# Reading a helical, acid-rich patch on a RecX protein with a nanobody

The chemical problem here is a mixed surface. The target is a RecX family transcriptional regulator from Oenococcus oeni (the sequence may be one domain of it), and the site is mostly helical. Acidic side chains (Glu54, Asp57, Glu60, Glu67) sit beside greasy ones (Ala22, Val52, Met59, Leu63), with Arg19, Asn23 and Asn56 in between. A binder has to satisfy the charges and polar groups while still burying enough hydrophobic surface.

The binder is a nanobody that reaches this patch with CDR2 and CDR3. Residues are numbered sequentially along each chain, not by an antibody scheme.

Target: RLKDEKYLDDKIYAENFVRTQANLQAAGPLVISQKLKLVGIPNTDIEAALAVYETNDQMENALSLAEKYQKHYSKNSIIKQKQKINQALYTKGYDSDLIKATIDKLVFEEDNKQQLE

Starting nanobody, the first working design: QVQLQESGGGLVMTGGSLRLSCAVSGRISSIRAVAWFRQAPGKEREFVSGMKLKHGFTYSADSVKDRFTISRDKTKNTVYLQMNSLKPEDTAVYYCAAMEKYIVGSYYDPGDYDYWGQGTQVTVSS

Predicted structure:
């Protein structure tokens, strides 16, 4: 019974790390990948773990962050708000295509209804 | 604290359509996702389609992705599953489920859902 438990531990660790970073920090996949590489997780396990972080979950996290940044920059012009949000999302580890799609969905109205959306 | 009630099941011919409804009541504001699962006789309960409620992003199993559409009516606190091009293999009891704490990648697992409806039978005949 050689090292099946060790390989499973790396895969479980990586998947849990992705879930924790995505759920608690709203971190993008590029930052999550970098952190996993730093702790020595093999690239194949990183790729497998990141598969649980599907595009729709990334978009929801990015959009939730963008809404918070929008409030923070509410006194700036809309153009400057978009620029600051773009840079903040890059820093959180989201790629440029997802950031562009996120900003395109952004609206300046907060406090959606308490109903099912 | 949250109640789910499915309706709209029944018998339909292959190629037909049905729309299932899931009425959500109770502490609706605590819910982060609603999903449909199904269970055929002798099989495990499997994910069909789900929706994250904050922004309305949707998820569907590959087997139904092009045929089933999940939607909602915010004024009625109701989630719908529109099932088109039905096949005999879609025959199952369909359940609505709700999740309070959404965890990335967990929407496929029935064990991560906190509330369940009673189920509604869908039967697709040849």
């Amino acid at each position: 019974r050689l090292k099946d438990e060790k390989y499973l531990d790396d895969k479980i660790y990586a998947e849990n790390f992705v879930r924790t970073q995505a759920n608690l920090q709203a971190a993008g996949p590029l930052v999550i990948s970098q952190k996993l590489k730093l702790v020595g997780i093999p690239n194949t396990d990183i790729e497998a773990a990141l598969a649980v972080y599907e595009t729709n979950d990334q978009m929801e996290n990015a959009l939730s962050l963008a809404e918070k940044y929008q409030k923070h920059y509410s006194k700036n012009s809309i153009i400057k708000q978009k620029q600051k949000i773009n840079q903040a999302l890059y820093t959180k580890g989201y790629d440029s295509d997802l950031i562009k799609a996120t900003i395109d969905k952004l609206v300046f109205e907060e406090d959606n209804k308490q109903q099912l959306e | 604290q949250v109640q789910l009630q499915e309706s709209g099941g029944g018998l339909v011919m292959t190629g037909g359509s049905l729309r299932l409804s899931c009425a959500v009541s109770g502490r609706i504001s605590s819910i982060r996702a609603v999903a449909w699962f199904r269970q055929a006789p002798g099989k495990e309960r499997e994910f069909v389609s789900g929706m994250k409620l904050k922004h309305g992003f949707t998820y569907s199993a590959d087997s139904v992705k092009d045929r089933f559409t999940i939607s909602r009516d915010k004024t009625k606190n109701t989630v719908y599953l529109q099932m088109n091009s039905l096949k005999p293999e879609d025959t199952a009891v369909y359940y609505c489920a709700a999740m309070e704490k959404y965890i990335v990648g967990s929407y496929y697992d029935p064990g991560d859902y906190d509330y369940w409806g009673q189920g509604t039978q869908v039967t697709v005949s040849s």

Nothing here has been tested at the bench: the structures and every effect on binding come from a model.

## 1. Y102L + S106D

Both replacements are in CDR3. In the starting nanobody, Tyr102 hydrogen-bonds to target Asp57 and rests against it, while Ser106 only grazes target Arg19.

This candidate is predicted to strongly destabilize the complex, so the working design stays as it is. The model no longer settles on a placement for either new residue, leaving no new contacts to read. Leu102 cannot hydrogen-bond to Asp57 through its side chain, which probably hurts, but the pair doesn't show how much Asp106 adds.

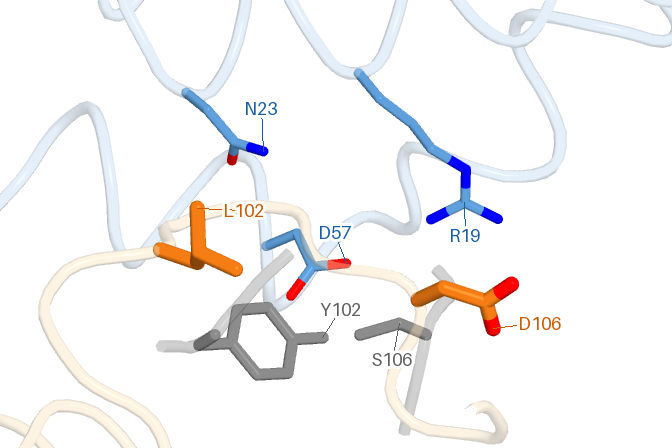
Y102L and S106D near target Arg19, Asn23 and Asp57, with the old side chains in gray, the new ones in orange and the target's residues in blue. Each close-up shows one of several predicted models, with close polar atoms joined by dashes; only those that persist from model to model count as bonds in the text.

## 2. V104I

Val104, in CDR3, is buried in the interface. Its backbone hydrogen-bonds to target Arg19 and Asn23, and its side chain lies against Ala22, Asn23, Tyr53 and Asp57. Isoleucine adds one carbon.

Binding is predicted to be essentially unchanged, and the replacement is not carried forward. Ile104 keeps the same neighbors, though its backbone hydrogen bond to Asn23 is no longer seen. The likely reason for so small an effect is that valine and isoleucine are close in size and equally nonpolar.

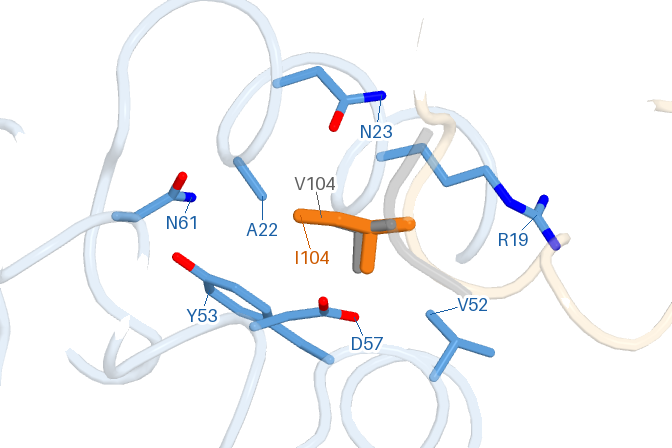
V104I among target Arg19, Ala22, Asn23, Val52, Tyr53, Asp57 and Asn61.

## 3. F57H

Phe57 is a CDR2 residue whose ring sits against target Asn56, Met59, Glu60 and Lys105. Histidine keeps an aromatic ring but makes it smaller and more polar.

The predicted effect is strongly negative, and the working design is unchanged. His57 has no reliably modelled position, so its contacts can't be compared. A plausible reading is that this spot, with Met59 in it, wants the larger nonpolar ring. Since this is a single replacement, the loss belongs to it alone.

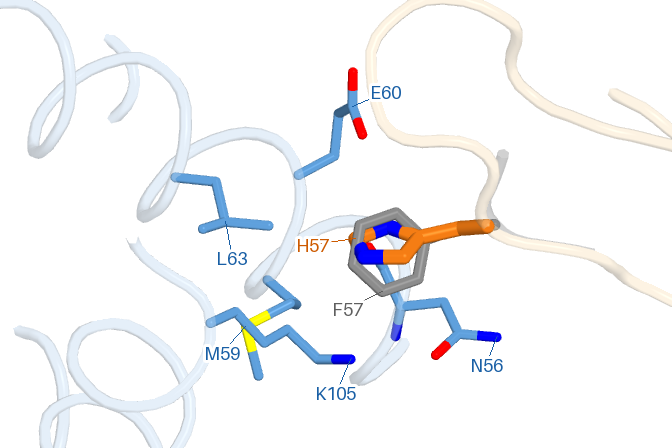
F57H near target Asn56, Met59, Glu60, Leu63 and Lys105.

## 4. S29K

Ser29 is in CDR1 and makes no lasting contact with the target. Lysine brings a long, positively charged side chain.

The model expects no meaningful change in binding, and the working design stays put. Lys29 doesn't find a steady partner on the target either. A positive charge may sound attractive against an acid-rich site, but it seems to do little from a position that doesn't reach the acids.

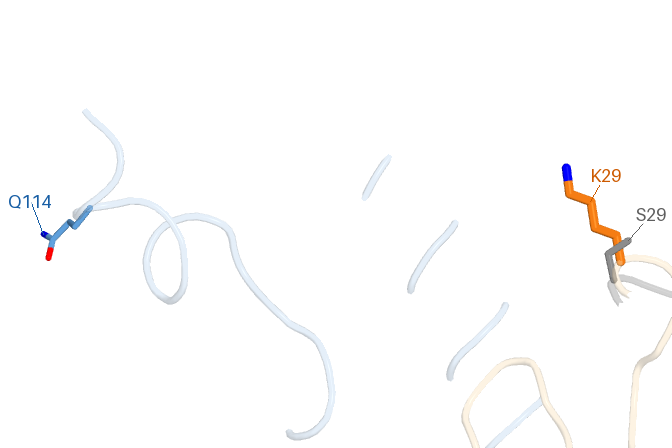
S29K, with target Gln114 as the residue drawn nearby.

## 5. G56S + V104N

Gly56, in CDR2, has no steady target contact. Val104 is the buried CDR3 residue from candidate 2, with its backbone bonded to target Arg19 and Asn23 and its side chain against Ala22, Asn23, Tyr53 and Asp57.

This candidate is expected to be a much weaker binder and is dropped. Neither Ser56 nor Asn104 can be placed with confidence. Asparagine is polar where isoleucine was tolerated, so a poor fit against Ala22 is a reasonable suspicion, but Ser56 changed at the same time and could share the blame.

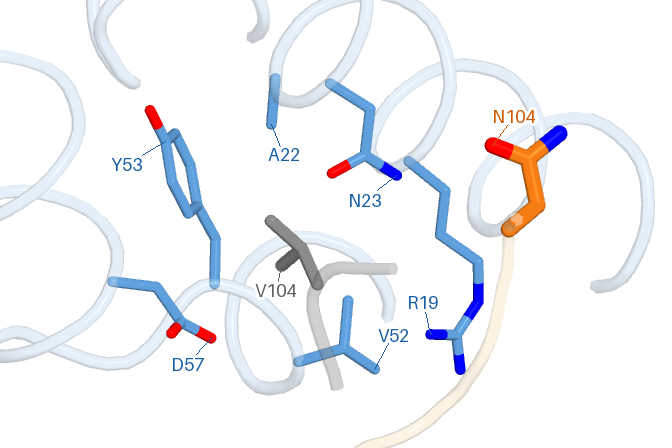
V104N laid onto the earlier design's pose, near target Arg19, Ala22, Asn23, Val52, Tyr53 and Asp57.

## 6. L53H + Y102R

Leu53, in CDR2, has no steady contact with the target. Tyr102 again gives up its hydrogen bond to target Asp57 and its packing there, this time for an arginine.

Binding is predicted to diminish sharply, and the working design remains. On paper, Arg102 could pair with the negative charge of Asp57, yet the model finds no dependable arrangement for it or for His53. Opposite charge alone may not replace what tyrosine offers, a ring and a hydroxyl together. The two replacements remain entangled.

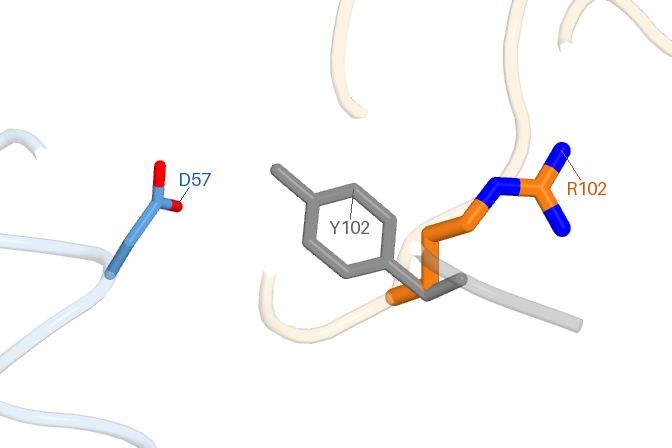
Y102R facing target Asp57.

## 7. Y102R + G105D + Y108R

All three positions are in CDR3. Tyr102 holds target Asp57 as before, Gly105 brushes Arg19, Val52 and Asp57, and Tyr108 makes only slight contact with Glu54.

The complex is predicted to be strongly destabilized, so nothing is carried forward. No trustworthy contacts emerge for Arg102, Asp105 or Arg108. Losing Tyr102's ring and hydroxyl is again a likely contributor, but with this many changes in one loop the damage can't be divided among them.

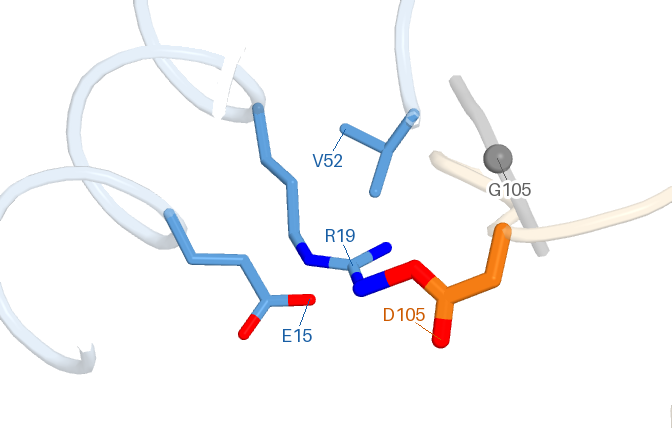
G105D near target Glu15, Arg19 and Val52.

## 8. K52T + L53D + Y102H

Lys52, in CDR2, forms salt bridges with target Asp57 and Glu60 and lies along Glu60. Leu53 beside it has no steady contact, and Tyr102 makes its usual contacts with Asp57.

The predicted effect is strongly negative, and the working design holds. The model gives no firm position for Thr52, Asp53 or His102. Together the CDR2 replacements remove a positive charge and add a negative one near an acidic surface, which is probably unfavorable. His102 may also matter, and the set can't separate them.

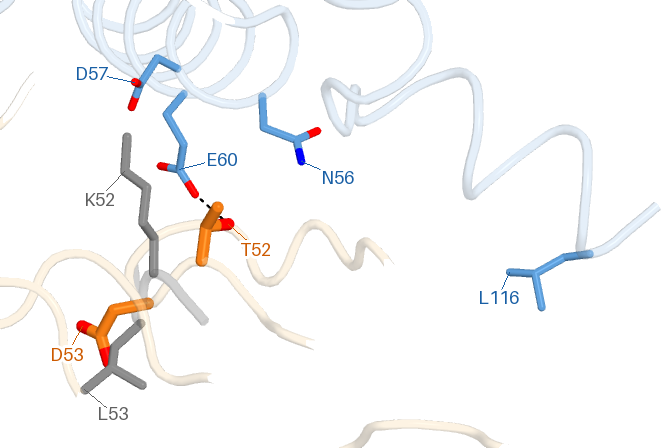
K52T and L53D near target Asn56, Asp57, Glu60 and Leu116.

## 9. F57L + T58S + G105S

Phe57 covers target Asn56, Met59, Glu60 and Lys105. Next to it in CDR2, Thr58 hydrogen-bonds to Asn56 through its backbone. Gly105, in CDR3, skims Arg19, Val52 and Asp57.

This candidate is expected to be a far weaker binder and is set aside. Leu57, Ser58 and Ser105 all lack a settled placement. Leucine is nonpolar but has no ring, whereas the histidine of candidate 3 had a ring but was more polar, so position 57 may need both qualities. The other replacements keep that from being certain.

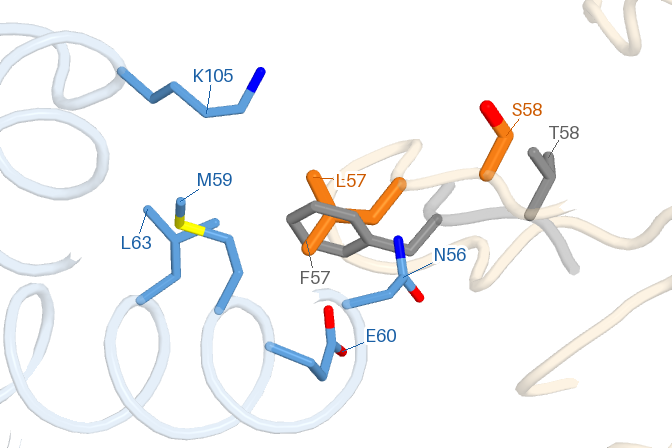
F57L and T58S near target Asn56, Met59, Glu60, Leu63 and Lys105.

## 10. I103S

Ile103 is in CDR3, where its greasy side chain makes only passing contact with target Arg19 and Asn23. Serine is much smaller and carries a hydroxyl.

This replacement is predicted to boost binding, and it becomes part of the working design. Ser103 now hydrogen-bonds to Asn23, and neighboring Val104 gains contact with target Val52. The likely reason is a match of polarity: a small hydroxyl suits Asn23 better than a bulky hydrocarbon does.

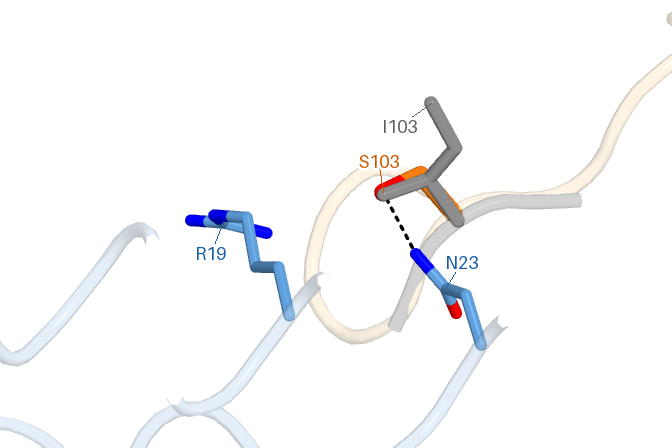
I103S beside target Arg19 and Asn23.

## 11. K52L + H55Y + V104I

Here Lys52 gives up its salt bridges to target Asp57 and Glu60. His55, also in CDR2, hydrogen-bonds to Glu60 and Glu67 and nestles against Glu60, Leu63, Ser64 and Glu67. Val104 keeps its backbone bonds to Arg19 and Asn23, with its side chain against Val52, Tyr53 and Asp57.

The complex is predicted to be strongly destabilized, and the working design, now with Ser103, is kept. None of the new residues is positioned clearly enough to list contacts. Tyr55 is bulkier than the histidine it replaces and may crowd a well-filled spot, but the set doesn't isolate it.

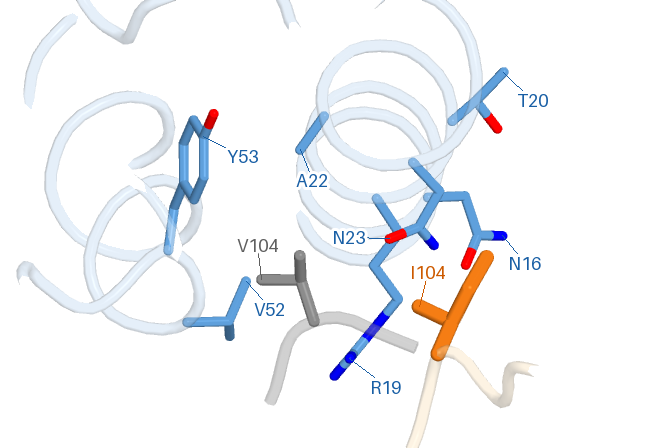
V104I laid onto the earlier design's pose, near target Asn16, Arg19, Thr20, Ala22, Asn23, Val52 and Tyr53.

## 12. A33V + K52L + V104I

Ala33 is in CDR1 and has no steady target contact. Lys52 and Val104 start with the same contacts as in candidate 11.

The predicted effect is positive, and all three replacements join the working design. Leu52 loses the salt bridges but still lies against target Glu60. Ile104 keeps both backbone hydrogen bonds and now also reaches Arg19 and Ala22, while Val33 stays out of contact. Nearby, Tyr102 shifts its packing from Asp57 to Glu60, Tyr107 trades Glu54 for a hydrogen bond to Asp57, and the Tyr59 side chain bonds to the backbone of Asp57.

Ile104's wider nonpolar contact is a likely help, though the gain belongs to the set. Compared with candidate 11, Leu52 and Ile104 are clearly tolerable together, at least alongside Val33 and His55.

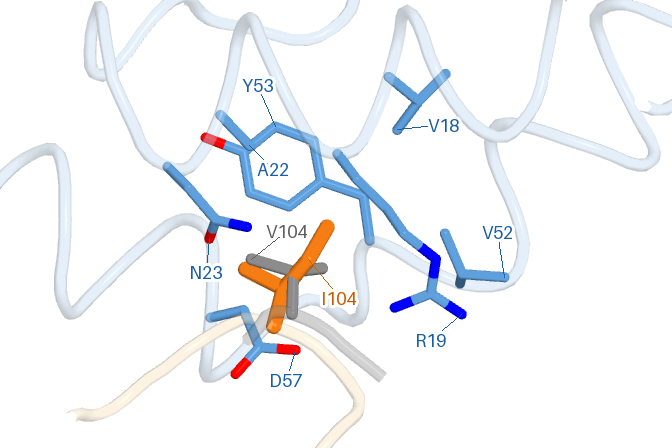
V104I among target Val18, Arg19, Ala22, Asn23, Val52, Tyr53 and Asp57.

## 13. R32S + D109N

Arg32, in CDR1, and Asp109, in CDR3, both lack steady target contacts. One replacement removes a positive charge and the other a negative one.

This candidate is expected to be a stronger binder, and both replacements are carried forward. Ser32 and Asn109 still don't touch the target. Elsewhere, Tyr102 returns to Asp57 and Tyr107 to Glu54, while the Tyr59 bond to the Asp57 backbone disappears. These shifts don't clearly explain the gain, and the pair leaves open which replacement matters.

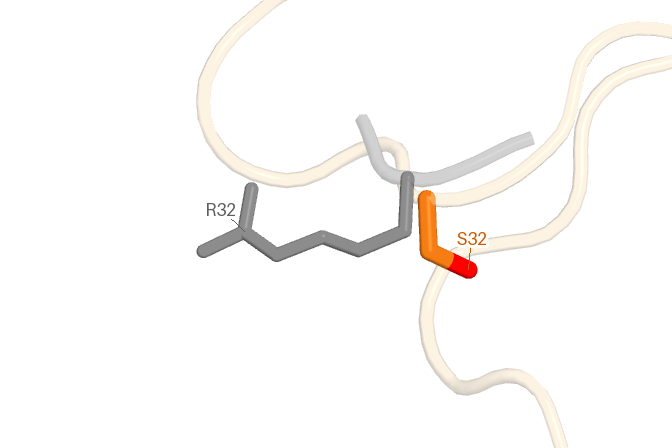
R32S, with no target residue close enough to be drawn.

## 14. V34M + L53W

Val34, in CDR1, and Leu53, in CDR2, both sit without steady target contacts. Methionine is longer and more flexible than valine, and tryptophan is much larger than leucine.

Binding is predicted to diminish greatly, so the working design is retained. Neither Met34 nor Trp53 gets a reliable pose. The bulk of tryptophan is one possible cause, but this candidate alone can't say which replacement does the harm.

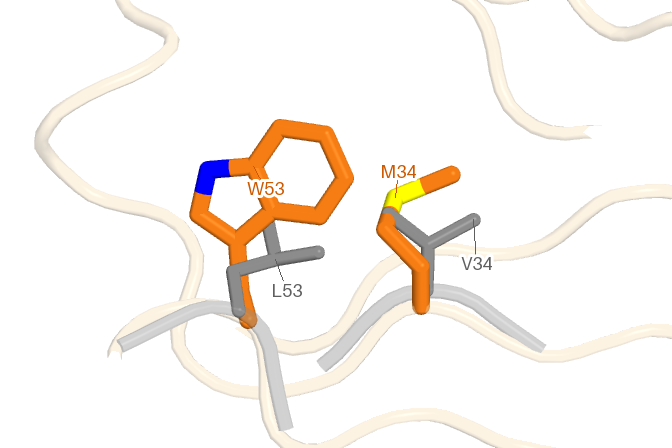
V34M and L53W laid onto the earlier design's pose, with no target residue close enough to be drawn.

## 15. V34M

This candidate makes the CDR1 replacement without the tryptophan. Val34 has no steady contact with the target.

The model predicts practically no change in binding, and the working design keeps Val34. Met34 stays off the target too, which fits the flat result. It also clarifies candidate 14: methionine is tolerated by itself, so the loss there most likely traces to Trp53, at least when Met34 is present.

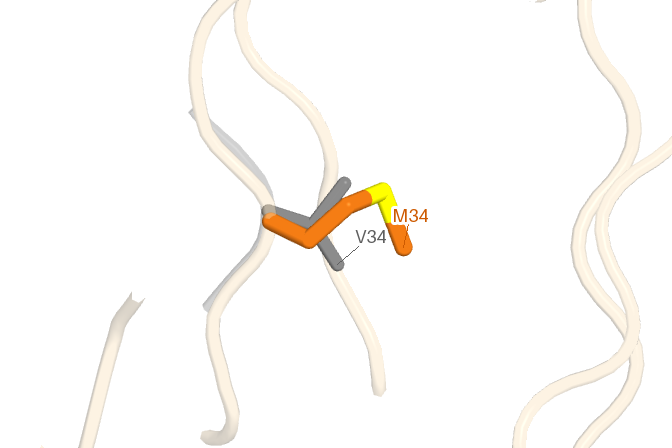
V34M, with no target residue close enough to be drawn.

## The best design and what this target wants

The best design is the one reached at candidate 13. It carries R32S, A33V, K52L, I103S, V104I and D109N, and is predicted to bind far more strongly than the starting nanobody.

Final nanobody: QVQLQESGGGLVMTGGSLRLSCAVSGRISSISVVAWFRQAPGKEREFVSGMLLKHGFTYSADSVKDRFTISRDKTKNTVYLQMNSLKPEDTAVYYCAAMEKYSIGSYYNPGDYDYWGQGTQVTVSS

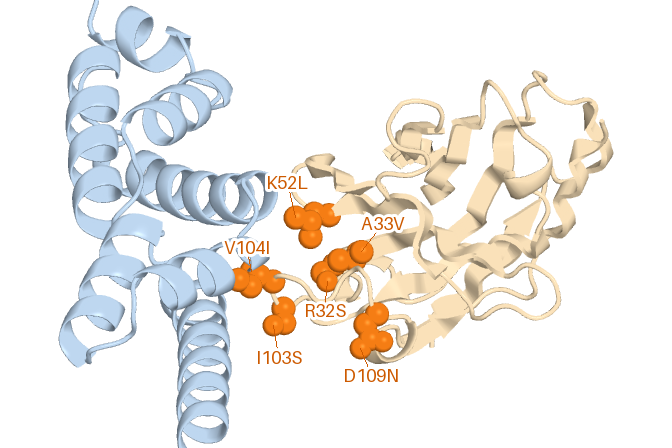
The whole final complex, with the target in pale blue, the binder in pale orange and the side chains that differ from the start as orange spheres.

The predictions favor a large nonpolar aromatic at binder position 57, against target Asn56, Met59, Glu60, Leu63 and Lys105. Histidine fails there alone, and leucine fails within a set. They also favor keeping Tyr102 on Asp57: leucine, arginine and histidine all appear in losing candidates, though never by themselves.

Position 103 suits a small polar residue that can bond to Asn23. Position 104 suits a branched aliphatic one, valine or isoleucine, beside Ala22, Val52 and Tyr53; asparagine appears only in a losing pair. At position 52, the lysine salt bridges look dispensable, since leucine belongs to a winning set.

His55 is best left to its contacts with Glu60, Leu63, Ser64 and Glu67, though tyrosine was tried only in company. Lys54, Tyr59 and Tyr107 contact Ser64, Asp57 and Glu54 respectively, but were never replaced, so their importance is inferred from contacts alone.

What to avoid is mostly disruption near the contact loops. Changes at Leu53 always accompany large predicted losses, with tryptophan the best-isolated case, and changes at Gly105 appear only in losing sets. Away from the interface, single replacements at positions 29 and 34 do little, while the gain from Ser32 and Asn109 is a reminder that contacts don't explain everything.